# Mutating a helical minibinder against a YceI-like protein

An arginine stands out on the target's β-sheet, a long, charged side chain on a surface rich in small residues such as valine, alanine and threonine. The target is a lipid/polyisoprenoid-binding YceI-like domain-containing protein from Actinomycetes, and an 83-residue minibinder meets it with two helices.

Target sequence: MTIHVPSQGVYRIDPVASGIDFRAKHQFGTGTVRGSFALTGGAVVVADPHEGSTAHASADARSFLSGNKIRDRKVKSKAFLDAETYPEISFASTSFRQTDDVWRLGGILTARGVAAAANFTIESLELEAEDIVVSATAKIDRYAHGITAARGMAGRHLWLTVNVRARRQD

Starting binder: MTKEEREALRKQVRNGHHKLSKALNKAEGKVMLKLAEAIERGDSEEYIEKLQKQADGIKQMQEIALDSYEAISKVFREMKKLD

Predicted structure:
């Protein structure tokens, strides 16, 4: 899909129209664990030149859902996200760059109180009326966030798909 | 004020907001890395709480910046209606 970055604008994330999908492989197995997180807020600033663009976002670790209540409880527990102690997952970008015709948004992702670098690949970016609609993906190493418990849960690497609708503020 | 002067001012304000947003994102990243390091080292609860308050303050500034920019943009739209 060809990415066309729109003209500059300031957009506030609409949490209700947005979401985070999470995917991981079963540890010691072949299946896939899927779940979701709710976004709670943030903003996307499209700049000129486009490399000056920024984003920040927050999500609610307590909102994790996977369709399995036992898994939901384990993922939110002290062994994994510790969502009661660290209810906020946050991201603040530090770079927006195009390499080989692919736009990537780099920054600091904080989960379970531990900050580490994360890079999102922009999969789609569209202007719908005065809204920007963005889909982005990242591969996350949960060990970088101190989430090292392994048995009976997802593997080490997690794949995020973030779908954002953001409302023009200017 | 002319239409041209108004649009030039609006452009200056937009550029200022972009610079502010970039500075705040950078500050958030830095303080979150410091906080993560402090937790890893087992630094004092007092120092960790200080870093947490600084992180909260930066996030508050991001919200203030967005709210202010939205309000200013509404004023520009009202001024344009006078054309």
């Amino acid at each position: 899909m060809t990415i066309h970055v729109p003209s500059q604008g300031v957009y506030r994330i609409d949490p209700v129209a947005s979401g985070i999908d999470f995917r991981a492989k079963h540890q010691f197995g072949t299946g896939t664990v899927r779940g979701s997180f709710a976004l709670t807020g943030g903003a996307v600033v499209v700049a000129d030149p486009h490399e000056g663009s920024t984003a920040h976002a927050s999500a609610d670790a307590r909102s994790f859902l996977s369709g399995n209540k036992i898994r939901d409880r384990k993922v939110k527990s002290k062994a994994f996200l510790d969502a009661e102690t660290y209810p906020e997952i946050s991201f603040a970008s530090t770079s927006f760059r195009q390499t080989d015709d692919v736009w990537r948004l780099g920054g600091i992702l904080t989960a379970r109180g531990v900050a580490a670098a994360a890079n999102f690949t922009i999969e789609s970016l569209e202007l719908e009326a005065e809204d920007i609609v963005v889909s982005a993906t990242a591969k996350i190493d949960r060990y970088a966030h101190g989430i090292t418990a392994a048995r009976g849960m997802a593997g080490r690497h997690l794949w995020l798909t973030v779908n954002v609708r953001a409302r023009r503020q200017d | 004020m002319t239409k041209e002067e108004r649009e030039a001012l609006r452009k200056q304000v937009r550029n200022g907001h972009h610079k502010l947003s970039k500075a705040l994102n950078k500050a958030e990243g830095k303080v979150m890395l410091k906080l993560a390091e402090a937790i890893e080292r087992g630094d004092s609860e007092e120092y960790i709480e200080k870093l947490q308050k600084q992180a909260d303050g930066i996030k508050q500034m991001q919200e203030i910046a967005l709210d202010s920019y939205e309000a200013i943009s509404k004023v520009f739209r009202e001024m344009k209606k006078l054309d």

That arginine, target R12, initially forms salt bridges with E63, D67 and E70 on binder helix 2, while helix 1 stretches from target Q8 to A115. All structures and outcomes here are computer predictions, not measurements. Each step mutates the running best, initially the starting binder, and is compared with it.

## Step 1: H18→F

Binder H18, on helix 1, rests against target Q8, V45 and A47. With phenylalanine the design ranks worse. No reliable pose emerges, so a need for histidine's polar ring is only an inference.

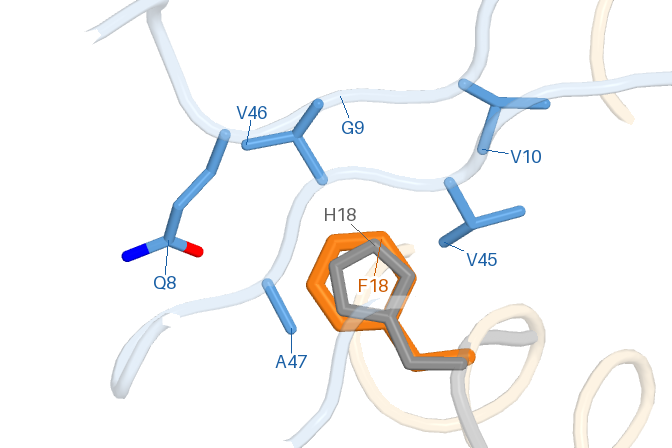
H18→F near target Q8, V45 and A47, with the old side chain gray, the new one orange and target residues blue. These views use one predicted model apiece and draw its polar contacts as dashes; some don't hold up in repeat predictions, and the text doesn't count them.

## Step 2: L66→Y

On helix 2, binder L66 lies against target R12 and A43. Tyrosine makes the modelled interaction far weaker. The binder cannot be placed with confidence, perhaps because the ring is too bulky for this spot.

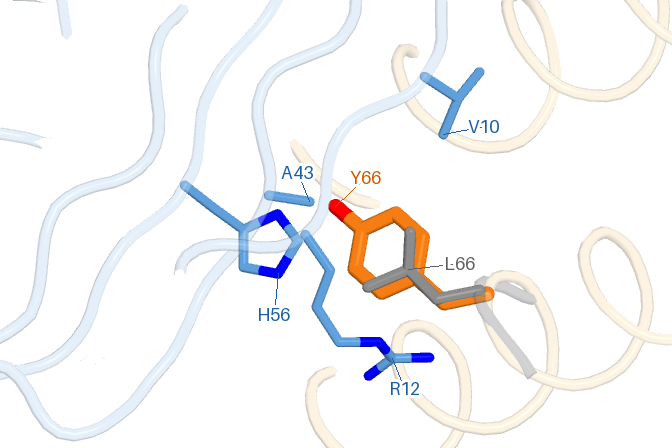
L66→Y overlaid on the earlier pose, beside target R12 and A43.

## Step 3: H18→K/N25→Y

Binder H18 contacts target Q8, V45 and A47, while N25, further along helix 1, hydrogen-bonds to target S93 and the A55 backbone. The pair ranks far worse. Its pose is uncertain; losing asparagine's short polar group may contribute, but the two effects cannot be separated.

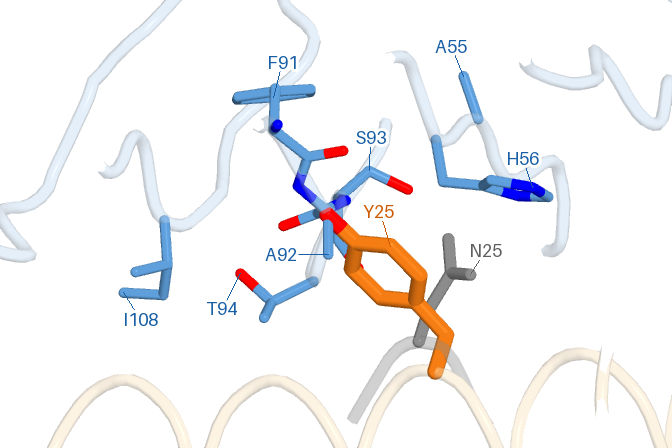
N25→Y overlaid on the earlier pose, near target A55 and S93.

## Step 4: L33→D/K59→S

Binder L33 on helix 1 touches target I108 and A115, and K59 on helix 2 forms a salt bridge with target E88. This combination is computed to be highly unfavorable, with no dependable pose. Serine cannot supply lysine's charge and aspartate may be poorly solvated near the sheet, so either could be responsible.

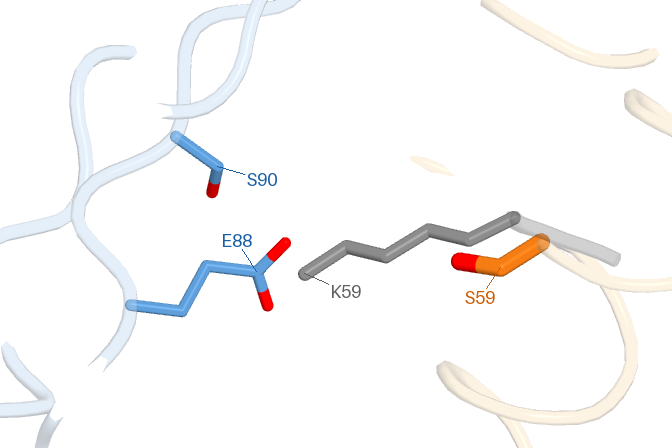
K59→S overlaid on the earlier pose, with target E88 and S90.

## Step 5: L66→M/E70→M

Binder L66 sits against target R12 and A43; one turn along, binder E70 pairs with that arginine and touches target Q169. The double methionine variant is expected to be a far weaker binder. No trustworthy pose shows why, though it gives up both a branched shape and a negative charge beside the arginine.

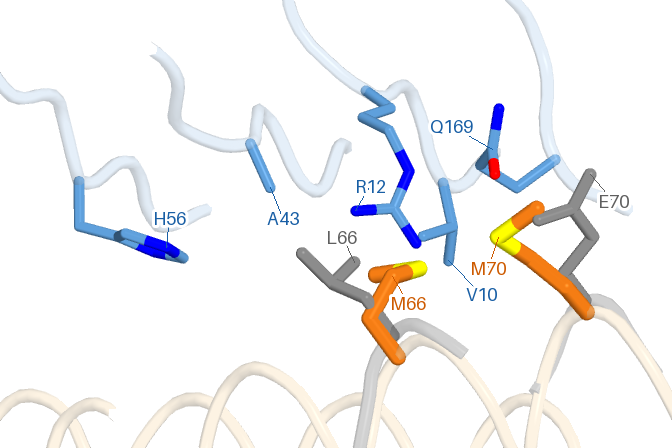
L66→M/E70→M overlaid on the earlier pose, around target R12, A43 and Q169.

## Step 6: A36→H/K59→N

Binder A36 on helix 1 meets target V114, and binder K59 pairs with target E88. The modelled interaction gets much weaker, and the binder's placement is unresolved. Crowding by histidine and loss of the salt bridge are both plausible causes.

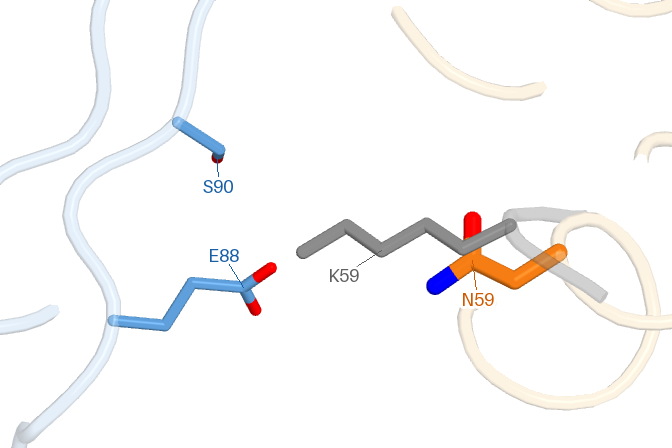
K59→N overlaid on the earlier pose, with target E88 and S90.

## Step 7: N25→F/S73→M

Binder N25 hydrogen-bonds to target A55 and S93, and S73 on helix 2 touches target D170. The variant ranks far worse and lacks a reliable pose. Both mutations replace small polar groups with larger hydrophobic ones, which may not fit.

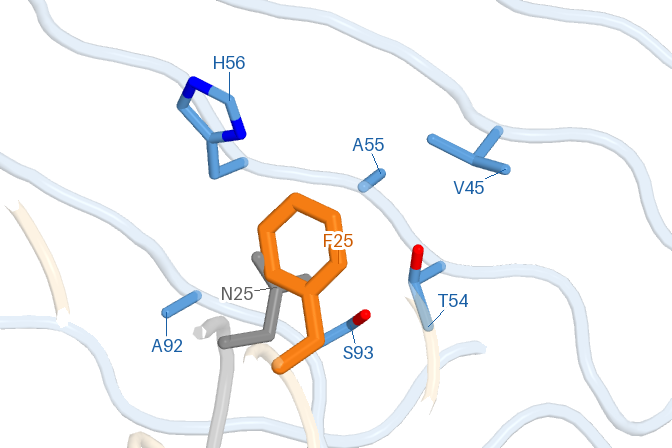
N25→F among target T54, A55, H56 and S93.

## Step 8: L33→E

Binder L33, still in the starting design, makes hydrophobic contact with target I108 and A115. With glutamate the modelled interaction gets far stronger, and this becomes the running best.

E33 lies against target T94, and distant contacts shift. Binder H17 gains a hydrogen bond to target Q169, binder S21 reaches target V10, and binder H18 trades target A47 for G9. Binder R14 and K22 lose their packing against target Q8 and T54, respectively. The gain may therefore come from the binder settling differently on the sheet, since the local contact alone does not explain it. Aspartate in step 4 is shorter and comes with a second mutation, so it is no clean comparison.

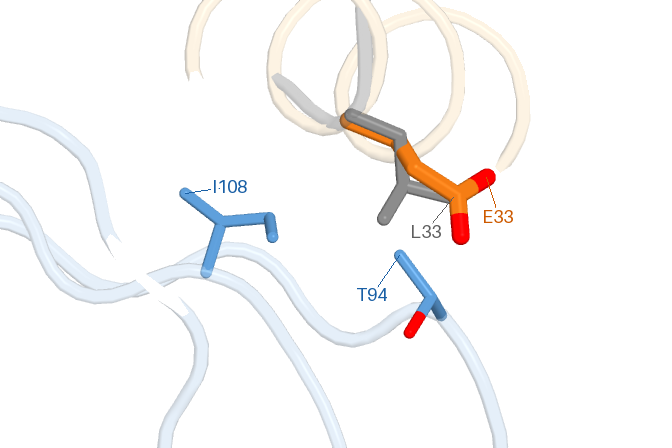
L33→E near target T94 and I108, with the old binder overlaid on the new pose.

## Step 9: K22→L/E63→Y

In the running best, K22 on helix 1 touches target V45, and E63 on helix 2 only grazes target R12. The pair ranks better, and both mutations are carried forward with E33.

L22 spans target V45 and T54, while Y63 leans on target H56 and hydrogen-bonds to the target G42 backbone. Binder N25 and Q62 lose hydrogen bonds to that histidine. Leucine plausibly suits the methyl groups it meets, and tyrosine offers both a ring and a hydroxyl, but neither can be credited alone.

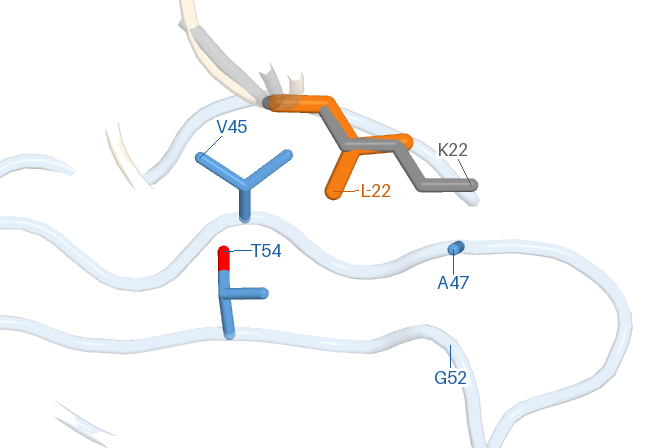
K22→L beside target V45 and T54.

## Step 10: N25→Y

Binder N25 now rests on target T54 and hydrogen-bonds to it. Tyrosine alone is computed to be highly unfavorable, leaving no convincing pose. Together with steps 3 and 7, this suggests that an aromatic ring cannot replace the small amide.

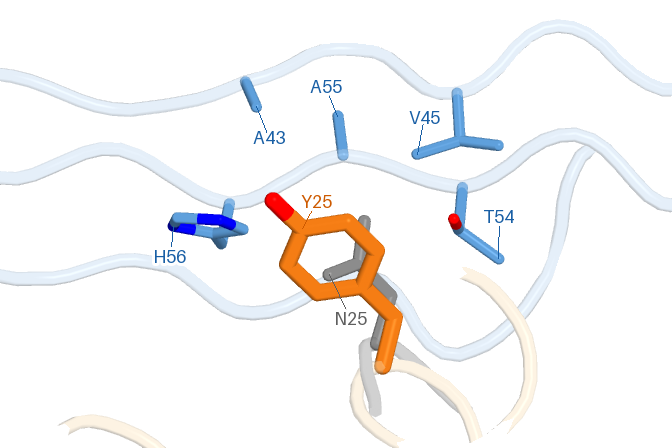
N25→Y overlaid on the earlier pose, by target T54, A55 and H56.

## Step 11: R10→K/L66→V

Binder R10 on helix 1 brushes target D170. Binder L66 contacts target R12 and A43, and its backbone hydrogen-bonds to target Q169. A far weaker binder is expected from these mutations.

K10 has no stable contact, and V66 keeps only target R12. Binder H18, L22 and E33 also lose contacts. Valine may be too short to seat the binder, although its effect is not isolated.

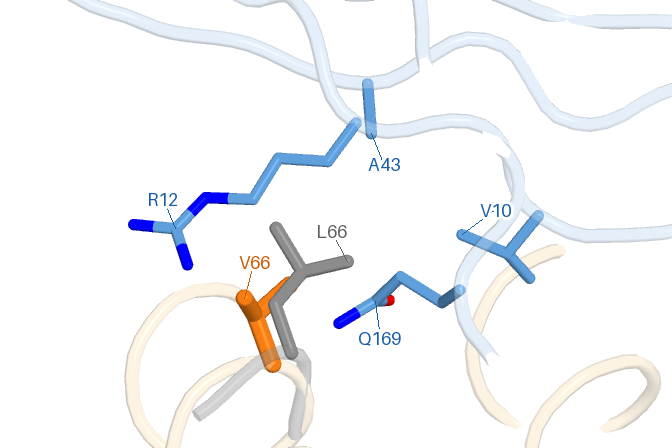
L66→V with target R12, A43 and Q169.

## Step 12: L22→V/E28→W

Binder L22 covers target V45 and T54, and E28, also on helix 1, touches target A92. The result ranks far worse.

W28 spreads over target H56, F91 and A92, and helix 2 gains contacts. However, V22 scarcely reaches target V45, and binder S21 and I39 leave target V10 and A115, respectively. Either mutation might unsettle helix 1.

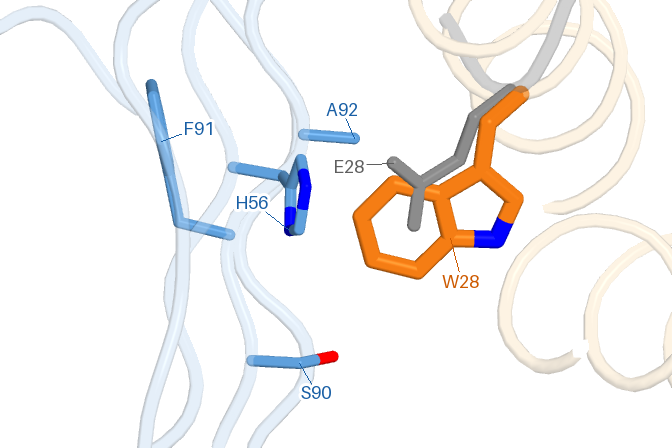
E28→W near target H56, F91 and A92.

## Step 13: S21→M

Binder S21 on helix 1 sits against target V10. The modelled interaction is about unchanged with methionine, and the running best stays. M21 touches the same valine while binder L22 loses target T54, so the extra length seems to add little.

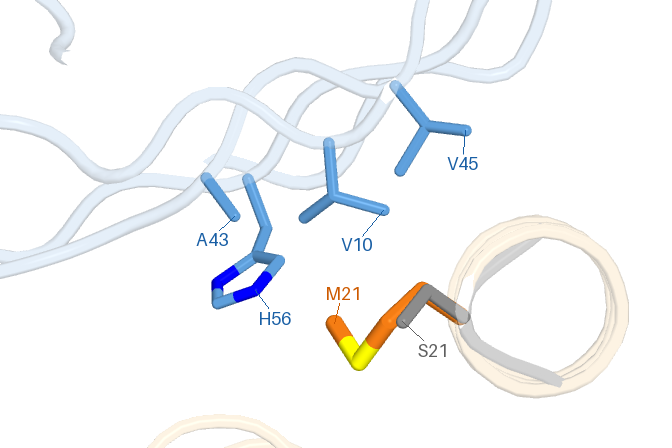
S21→M with target V10, A43 and V45.

## Step 14: L66→F

Binder L66 meets target R12 and A43 with its side chain and target Q169 with its backbone. Phenylalanine ranks far worse.

F66 retains target R12 and Q169 but loses A43. Binder R10 gains a salt bridge to target D170, yet binder H18 loses target V45, and binder E33 loses target T94 and I108. Leucine's particular shape probably helps both helices lie against the sheet.

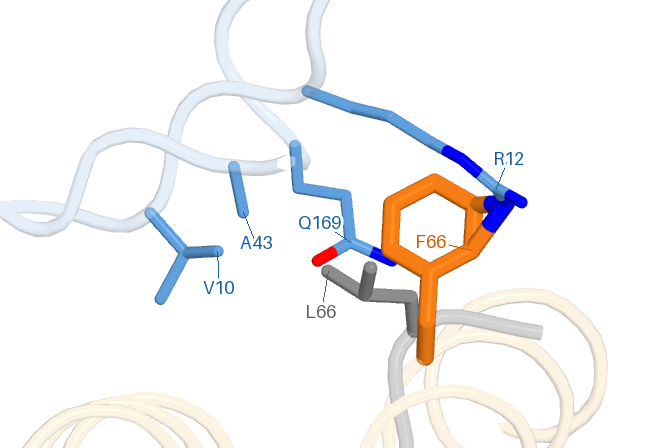
L66→F beside target R12, A43 and Q169.

## Step 15: E28→D/M32→I

On helix 1, binder E28 and M32 both touch target A92, and M32 also meets target I108. The modelled interaction gets weaker.

I32 keeps both partners, but D28 only skims target H56 and A92. Binder E33 loses target I108, and binder K59 gains packing against target E88 but loses its hydrogen bond to target S90. Shorter reach at 28 or branching at 32 could be the cause.

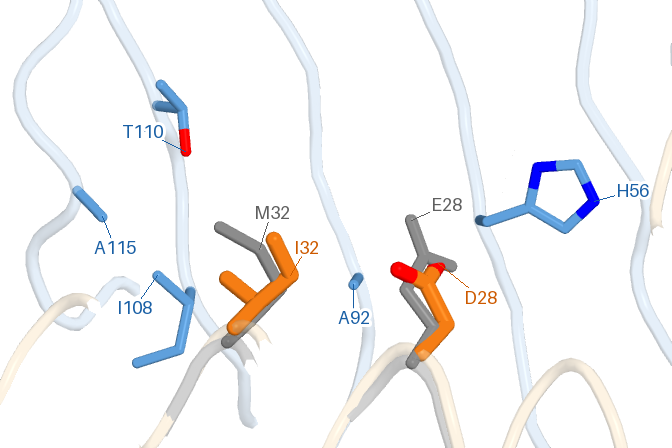
E28→D/M32→I near target H56, A92 and I108.

## Step 16: E28→L

Binder E28 lies against target A92. Leucine ranks about the same and is not carried forward. It preserves that contact, suggesting that charge matters little here.

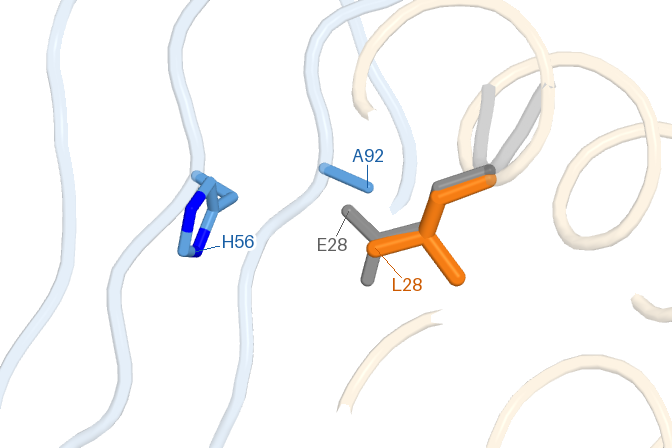
E28→L with target H56 and A92.

## Step 17: L35→Q

Binder L35 on helix 1 contacts target A115. Glutamine is computed to be roughly neutral, and leucine stays. Q35 hardly reaches that alanine and binder E33 loses target I108, so these contacts appear dispensable.

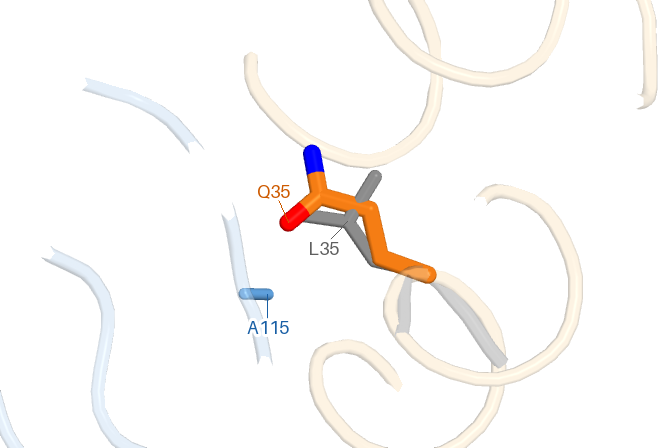
L35→Q beside target A115.

## L33→E/K22→L/E63→Y and what the target wants

The overall best design carries these three mutations. It ranks far better than the start and has a confidently predicted interface.

Final binder: MTKEEREALRKQVRNGHHKLSLALNKAEGKVMEKLAEAIERGDSEEYIEKLQKQADGIKQMQYIALDSYEAISKVFREMKKLD

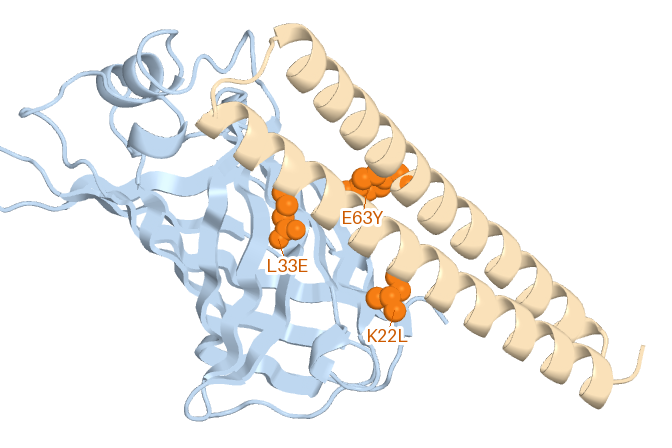
The final complex, with the target pale blue, the binder pale orange and the side chains from L33→E/K22→L/E63→Y as orange spheres.

On helix 2, the predictions favor leucine at binder position 66, against target R12 and A43. Around it, the best design keeps salt bridges from binder D67 to target R12 and from binder K59 to target E88, though neither is tested alone. On helix 1, they favor histidine at 18, the small polar asparagine at 25 and, for the largest gain, glutamate at 33 near target T94. Leucine at 22 and tyrosine at 63 are favored as a pair. Binder positions 21, 28 and 35 tolerate methionine, leucine and glutamine, respectively.

The predictions disfavor phenylalanine at binder position 18, aromatic rings at 25 or 66, and the tested combinations that shorten L22, E28 or L66 or remove the charge of K59. This sheet appears to want side chains sized to keep both helices seated, more than extra contact at any one spot.